The target is UDP-3-O-(3-hydroxymyristoyl)glucosamine N-acyltransferase.

Target sequence: MEARLPQSAVVRGQVHIGEGAVIEENVVLGHRDDGVLSIGPDSRIRSGTVIYSDVSIGRGFRTGHNVLIREGTEMGDDVLVGTNTVVDGHCRVGNRVAMQTNVYLTAYTVVEDGAFLGPCSVTTNDKYMEYGAKLTGATIKSGARIGANSTILPGITIGEKAIVGSGAVVTKDVPNGAVVVGNPAQIMRGKAAARSLRESLAQASEKPAKSGS

Starting binder sequence: GDEDSEDEEEEEERVKRLFKQFRELADIVENSGGDADDEQEERLDELVAELFRAAITNPRLEQLMAELAQ

Structure prediction before any mutation:
């Protein structure tokens, strides 16, 4: 019934883990012990990961190493949280969301079903960078693809199936299905879109691809 | 699982087909002097979006497209 825990795992408070979980060394579950941590069946939680209390996660959950998931967060089924990624609390993450290595998901961010966040992508939530400022999270809608090393400014909505190019800084909402690139990010259409794709591919051919991990 | 390599090959073939369509249509649109019709431009935008989506999520597909572009 309960998951098999390695000797080095630390469990605090009320933690419920579904059948078939594979939990590696030096994992901390239920940090702060002031709420319930619930994780569905068939999870695989890799070493060094810390998950706070007051978190609910569906079936098929997978992490990389050294993931931090803070309180007040709900995640759906079949979510992947890559190595070194931080989910900084009070987030809503849908089903089949994939966050790659070293993503920073700031508090109050919403990520809908099927979205993909590339490595080193960052959301933000403090529009004015002042003490006491209202925190306004980003919303990444269903099926959106967030490129590597991109930044999403506070309160931005990334539309359904929209594409944020690698390295982009998104300062305005992105319409459904749109492709945005650059800093500040601009919508790509027609001849400009074709040119941008060709330029991106030319740069890729000059640098051998490295697999992510 | 065991089907991953077959799924990857299928996706690579899909991307090759889309990239070929992209090249042909991009040439038409770019050489039109501004005369390409709305349907051609919309199809081009769709192809670009699909190819960017593949490149952003899969470095192997990005490299494949880069090789095809040469």
């Amino acid at each position: 019934m309960e998951a098999r825990l390695p000797q080095s795992a630390v469990v605090r408070g009320q933690v419920h883990i579904g059948e078939g979980a594979v939990i590696e060394e030096n994992v901390v579950l239920g940090h702060r012990d002031d709420g319930v941590l619930s994780i569905g069946p068939d999870s695989r939680i890799r070493s060094g990961t810390v998950i706070y209390s007051d978190v609910s996660i569906g079936r098929g959950f997978r992490t990389g190493h050294n993931v931090l998931i803070r309180e007040g967060t709900e995640m759906g089924d079949d979510v992947l949280v890559g190595t070194n990624t931080v989910v900084d609390g009070h987030c809503r993450v849908g089903n089949r969301v994939a966050m790659q290595t070293n993503v920073y998901l700031t508090a109050y961010t919403v990520v809908e079903d099927g979205a993909f966040l590339g490595p080193c992508s960052v959301t933000t939530n403090d529009k004015y960078m002042e003490y006491g400022a209202k925190l306004t999270g980003a919303t990444i809608k269903s099926g959106a693809r967030i490129g590597a090393n991109s930044t999403i400014l506070p309160g931005i909505t990334i539309g359904e199936k929209a594409i944020v190019g690698s390295g982009a800084v998104v300062t305005k909402d992105v319409p459904n299905g749109a492709v945005v690139v650059g800093n500040p990010a601009q919508i790509m259409r027609g001849k400009a879109a074709a040119r941008s794709l060709r330029e991106s591919l030319a740069q890729a051919s000059e640098k051998p691809a490295k697999s992510g991990s | 699982g065991d089907e991953d390599s077959e799924d990857e090959e299928e996706e690579e073939e899909r991307v090759k087909r889309l990239f070929k369509q992209f090249r042909e249509l991009a040439d038409i649109v770019e050489n039109s002097g501004g005369d390409a019709d709305d349907e051609q431009e919309e199809r081009l935008d769709e192809l670009v979006a699909e190819l960017f989506r593949a490149a952003i999520t899969n470095p192997r597909l990005e490299q494949l497209m880069a090789e095809l572009a040469q």

All structures and binding outcomes described here are computed predictions, not measurements.

The first mutant, I56W with E62L, is a poorer predicted binder than the starting design, which remains the reference. In the reference, I56 on binder helix 2 rests against target F116 and G147, and E62 on helix 3 meets target A204. The mutant cannot be placed reliably on the target. Tryptophan may be too bulky for the space that isoleucine fills, but either mutation could be responsible.

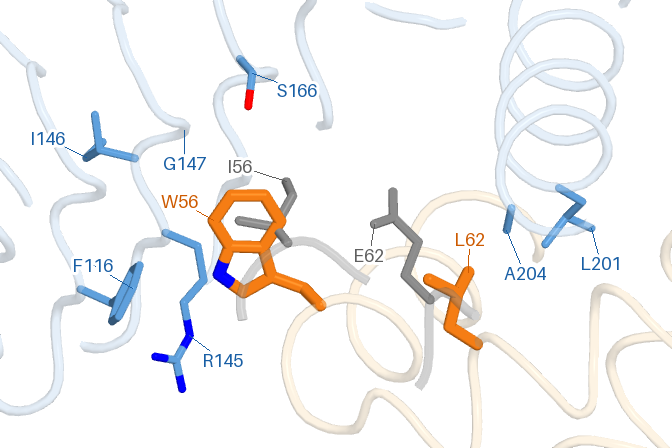
I56W and E62L near target F116, G147 and A204, with old side chains in gray, new ones in orange and target residues in blue. These views use one predicted model apiece and draw its polar contacts as dashes; only those that persist from model to model count as bonds in the text.

Combining G34D with V48D gives a much poorer predicted binder. G34, in a binder loop, only grazes target K191, whereas V48 on helix 2 sits against A193 and L197 of a target helix. The mutant's binding mode is uncertain, but burying a carboxylate against that nonpolar surface would probably be costly.

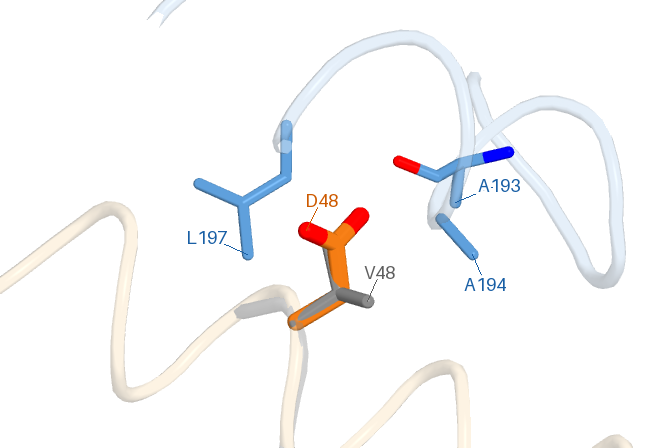
V48D beside target A193, A194 and L197, with the mutant laid onto the reference pose.

G34D alone leaves predicted binding about the same and is not kept. Like glycine, the aspartate makes only glancing contact with target K191. This tolerance points to V48D as the cause of the preceding loss.

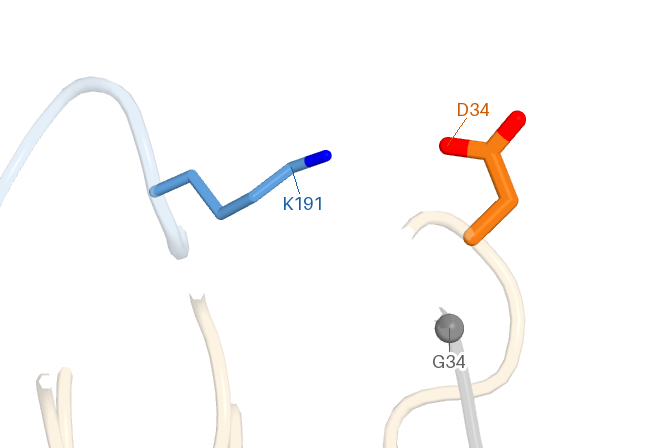
G34D beside target K191.

The mutant carrying M65L and A69N, both on helix 3, is a better predicted binder and becomes the reference. Leucine preserves methionine's nonpolar contact with target L201. Where A69 had no consistent partner, asparagine hydrogen-bonds to the backbone of target R198 and also lies against L201, although binder F19 loses its packing on that leucine. The asparagine's added contacts are a plausible source of the gain, but neither mutation is tested alone.

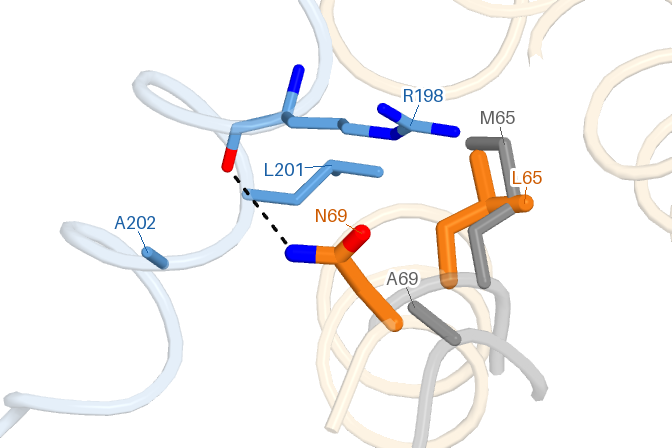
M65L and A69N with target R198, L201 and A202.

R53Y with T57M, on helix 2, yields a comparable predicted binder, and the reference stands. Tyrosine retains arginine's contacts with target R145 and I163, reaches K161 and hydrogen-bonds to the G143 backbone. Binder residue 57 switches from target F116 to R145. Nearby, binder F52 trades target I163 for M188, and binder I56 leaves target F116 and G147 for I163. The gains and losses appear to cancel.

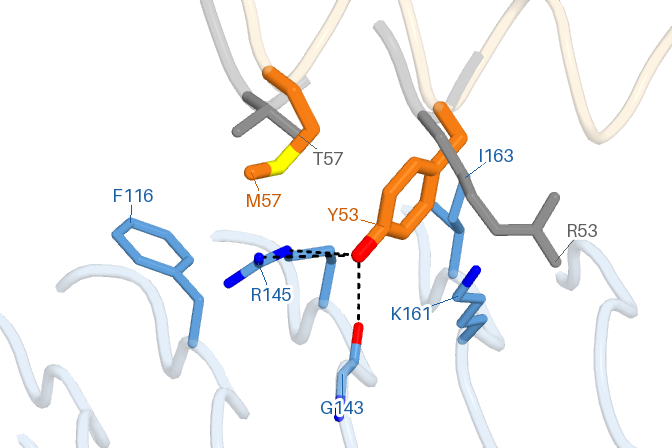
R53Y and T57M among target F116, G143, R145, K161 and I163.

With L44P and A49M, also on helix 2, the design is a far poorer predicted binder. Binder L44 normally lies against target G190 and A194, while A49 just brushes target I163 and V179. No dependable complex emerges for the mutant. Proline lacks a backbone NH and may disrupt the helix, and methionine may crowd the interface, but these effects cannot be separated.

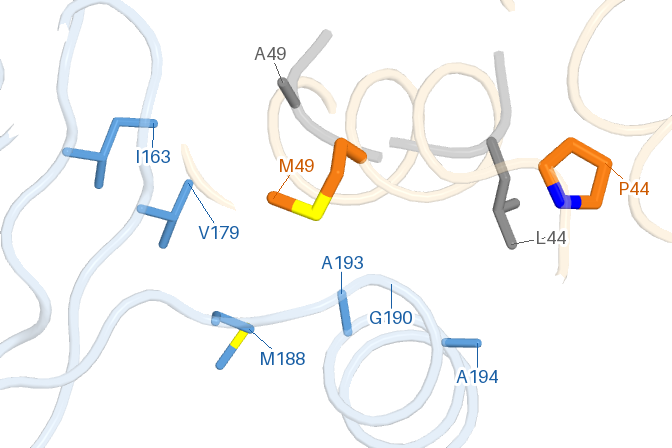
L44P and A49M near target I163, V179, G190 and A194.

E13A makes little difference to predicted binding and is not retained. Neither glutamate nor alanine at this helix 1 position touches the target consistently, which suggests that the site matters little to the interface.

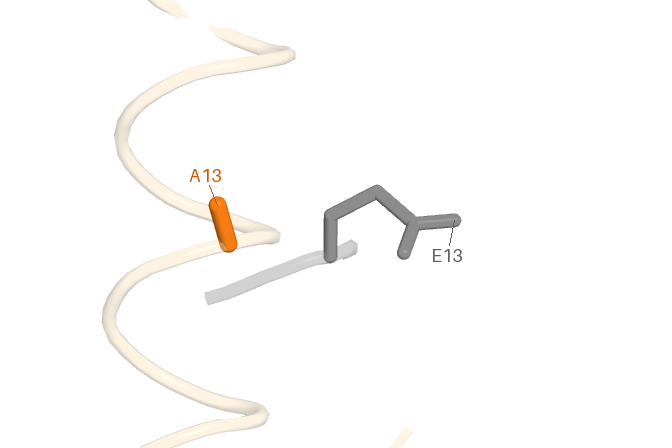
E13A, with no target residue near enough to be drawn.

Pairing F19Y with V48L produces a much poorer predicted binder. In the reference, F19 on helix 1 hardly reaches target L201, while V48 fits against target A193 and L197. The mutant's position on the target is unresolved. Since leucine is also nonpolar, position 48 may be limited by size as well as polarity, although the new tyrosine hydroxyl could also contribute.

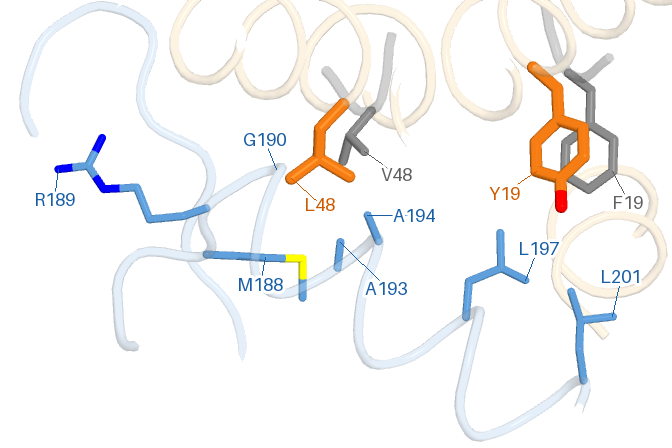
F19Y and V48L near target A193, A194, L197 and L201.

The D45T mutant is about as good a predicted binder as the reference and is not carried forward. On helix 2, threonine keeps aspartate's packing against target R189 and its hydrogen bond to the G190 backbone, but cannot form the salt bridge to R189. The bridge from binder E30 to target R198 also disappears. New hydrogen bonds, from the binder's G34 backbone to target K191 and from binder Q70 to target S205, may compensate.

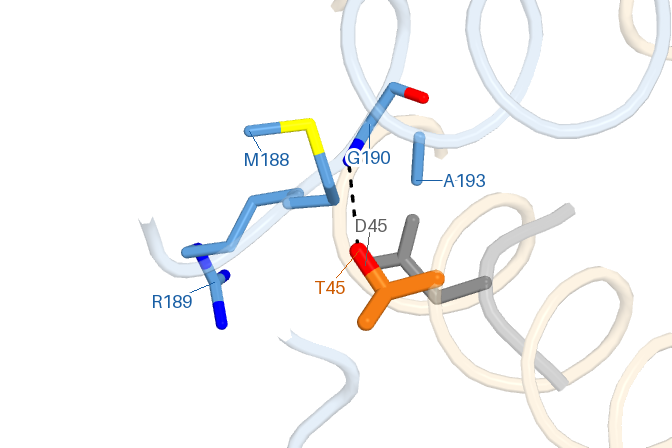
D45T with target M188, R189, G190 and A193.

E30Q together with L65T makes a far poorer predicted binder. Glutamine removes the charge with which E30, on helix 1, pairs with target R198. Threonine puts a shorter, more polar side chain where L65 meets target L201. The mutant has no well-defined placement. Because the D45T mutant tolerates losing the same salt bridge, L65T is the likelier cause, though it is not isolated.

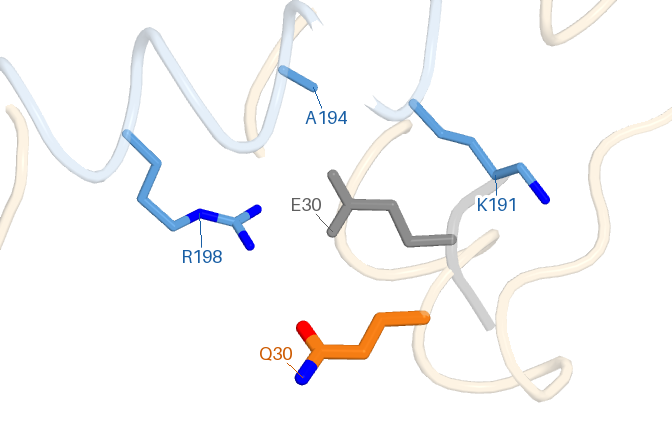
E30Q near target K191, A194 and R198.

The combination of I56S and N69Y is a much poorer predicted binder. Serine offers little of the nonpolar surface that I56 presents to target F116 and G147. Tyrosine is probably too long to reproduce the hydrogen bond from N69 to the target R198 backbone while fitting beside L201. Without a trustworthy model of the complex, both explanations remain open.

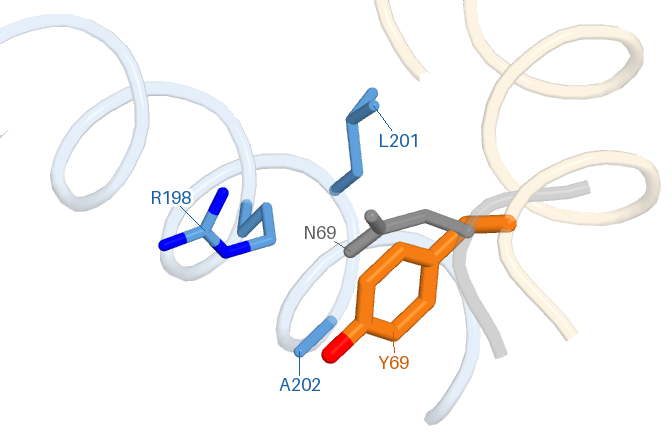
N69Y near target R198, L201 and A202.

Introducing R53F and N69T results in a far poorer predicted binder. Phenylalanine replaces the arginine lying against target R145 and I163, and threonine replaces the asparagine that engages target R198 and L201. The new contacts cannot be assigned with confidence. An aromatic ring at position 53 is tolerated in the R53Y, T57M mutant, so suspicion falls on N69T, although phenylalanine also lacks tyrosine's hydrogen-bonding hydroxyl.

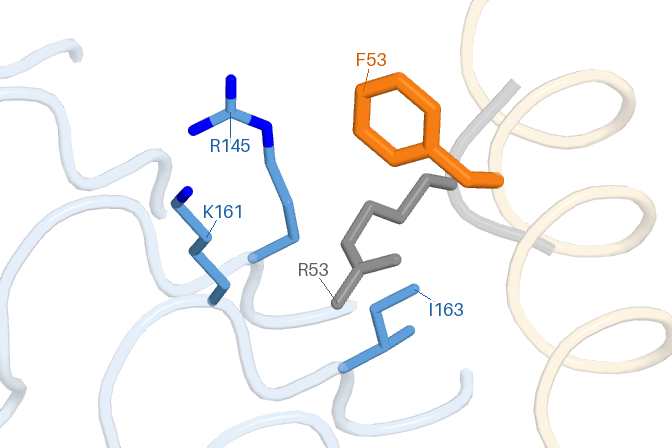
R53F near target R145, K161 and I163.

R53S on its own is a much better predicted binder and becomes the reference, keeping M65L and A69N. The binder's arginine lay against target R145 and I163, placing like charges close together. Serine gives up that packing and hydrogen-bonds to R145. The gain may come from replacing repulsion with a compact polar contact. Charge removal may not be the whole explanation, since neither double mutant with an uncharged aromatic residue here improves.

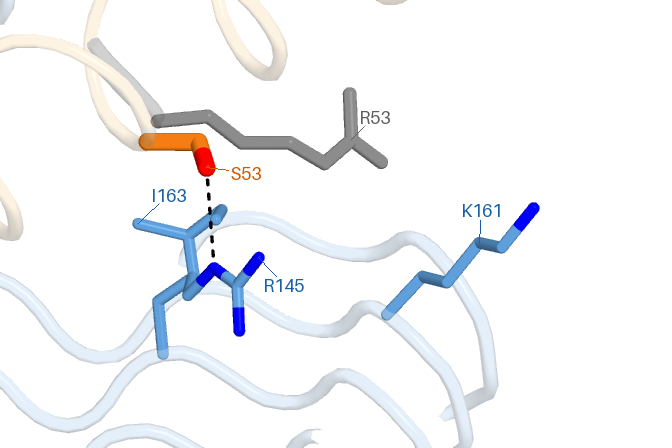
R53S near target R145, K161 and I163.

A26E, on helix 1, gives a predicted binder on a par with the new reference and is not adopted. Alanine scarcely reaches target A194 and R198, whereas glutamate lies against both and forms a salt bridge with R198. Binder V29 gains contact with target K191, and binder N69 gains a hydrogen bond to R198. However, binder E30 loses its own bridge to that arginine, so one acidic partner seems simply to replace another.

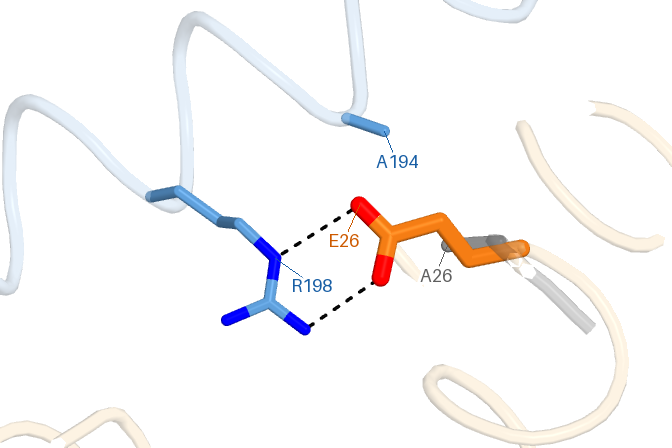
A26E beside target A194 and R198.

The single mutation F22Y makes the design a far poorer predicted binder. F22, on helix 1, nestles against target A194, L197 and R198. Tyrosine retains the packing on A194 and L197 and adds a hydrogen bond to the A194 backbone, but loses contact with R198. The hydroxyl may disturb a close fit or be costly to strip of water, though these modest contact changes do not fully explain so large a loss.

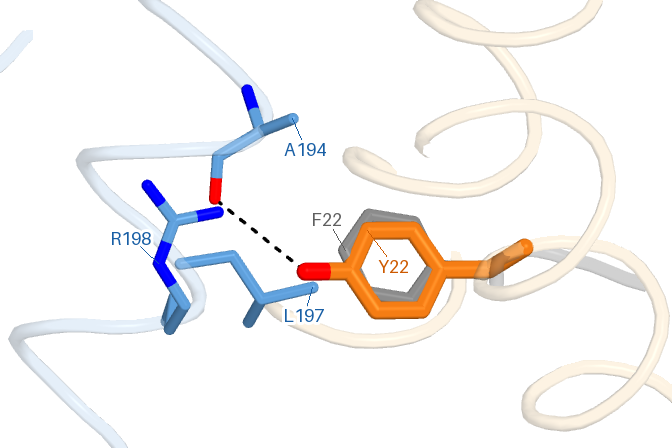
F22Y with target A194, L197 and R198.

E30Y combined with I56T is a much poorer predicted binder. Tyrosine cannot replace the salt bridge from E30 to target R198, and threonine is smaller and more polar than I56, which in this reference touches target F116, R145 and G147. The mutant settles into no clear arrangement. Every mutant altered at position 56 fares worse, suggesting that isoleucine suits this patch, but each carries a second mutation.

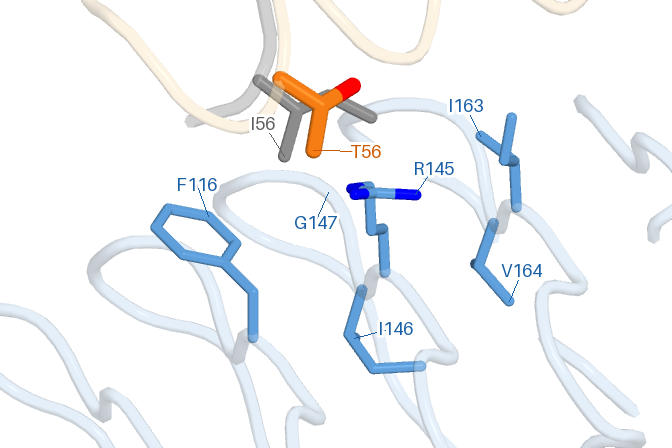
I56T near target F116, R145, G147 and I163.

With Q63R, predicted binding is essentially unchanged, and the reference is kept. Q63 on helix 3 has no regular target partner, and the longer arginine only skims target A209, probably too lightly to matter.

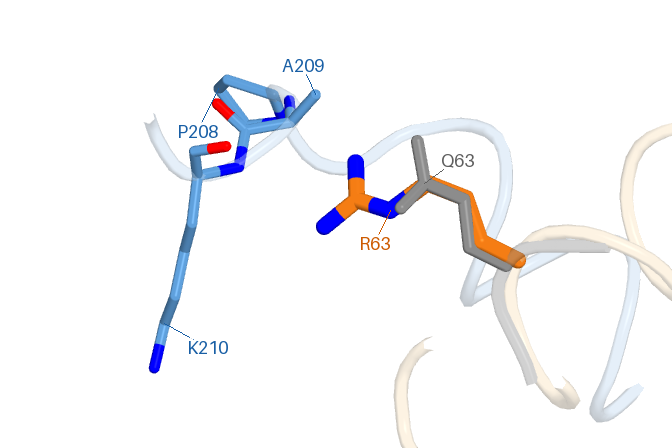
Q63R near target P208, A209 and K210.

L65E yields a far poorer predicted binder. The leucine's contact with target L201 is lost, and the binder shifts, with glutamate hydrogen-bonding to the backbone and side chain of target S166. Binder V48 and L51 both leave target L197, and binder F22 exchanges target R198 for A193. New packing of binder E30 on target R198 and of binder L44 on target K191 does not appear to compensate. A charge at position 65 probably suits L201 so badly that the wider nonpolar interface is pulled out of register.

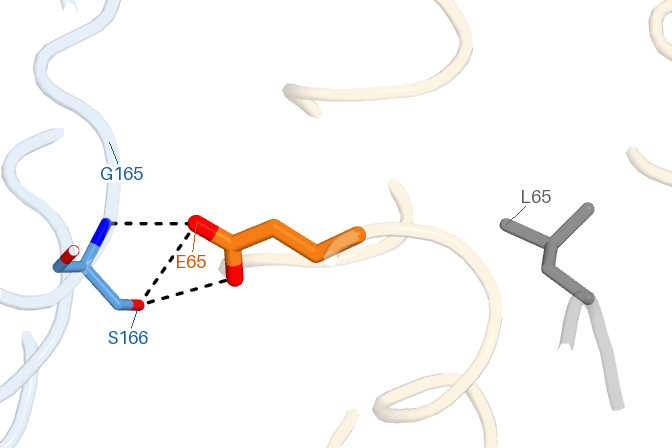
L65E near target G165 and S166, with the reference binder laid onto the new pose.

The best design overall carries R53S, M65L and A69N. It is a much better predicted binder than the starting design, and its interface is modelled with confidence.

Final binder sequence: GDEDSEDEEEEEERVKRLFKQFRELADIVENSGGDADDEQEERLDELVAELFSAAITNPRLEQLLAELNQ

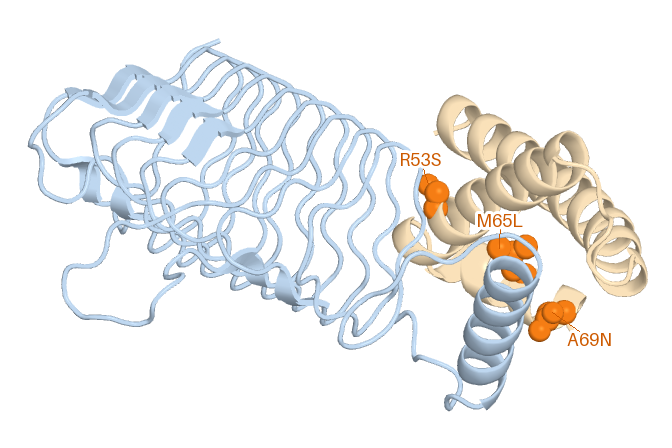
The whole final complex, with the target in pale blue, the binder in pale orange and the side chains changed by R53S, M65L and A69N as orange spheres.

The predictions favor a binder that lays a closely fitted nonpolar face along the target helix bearing A193, A194, L197 and L201. Binder F22, V48, L51 and L65 supply that face, with L44 beside it and F52 spanning from the helix to target I163 and V179. Single mutants support phenylalanine over tyrosine at position 22 and leucine over glutamate at 65. Double mutants suggest a small nonpolar residue at 48 and isoleucine at 56, against target F116 and G147.

Around this core, the predictions favor short polar side chains: serine at binder position 53, facing target R145, and, less certainly, asparagine at 69, facing the target R198 backbone. Binder E30 and D45 complement target R198 and R189, although their salt bridges appear replaceable, and the changes tried at peripheral positions 13, 34 and 63 matter little. The changes to avoid are charge or a hydroxyl in the nonpolar core, arginine beside target R145 and, on weaker evidence, extra bulk at 48 or 56 and proline within helix 2.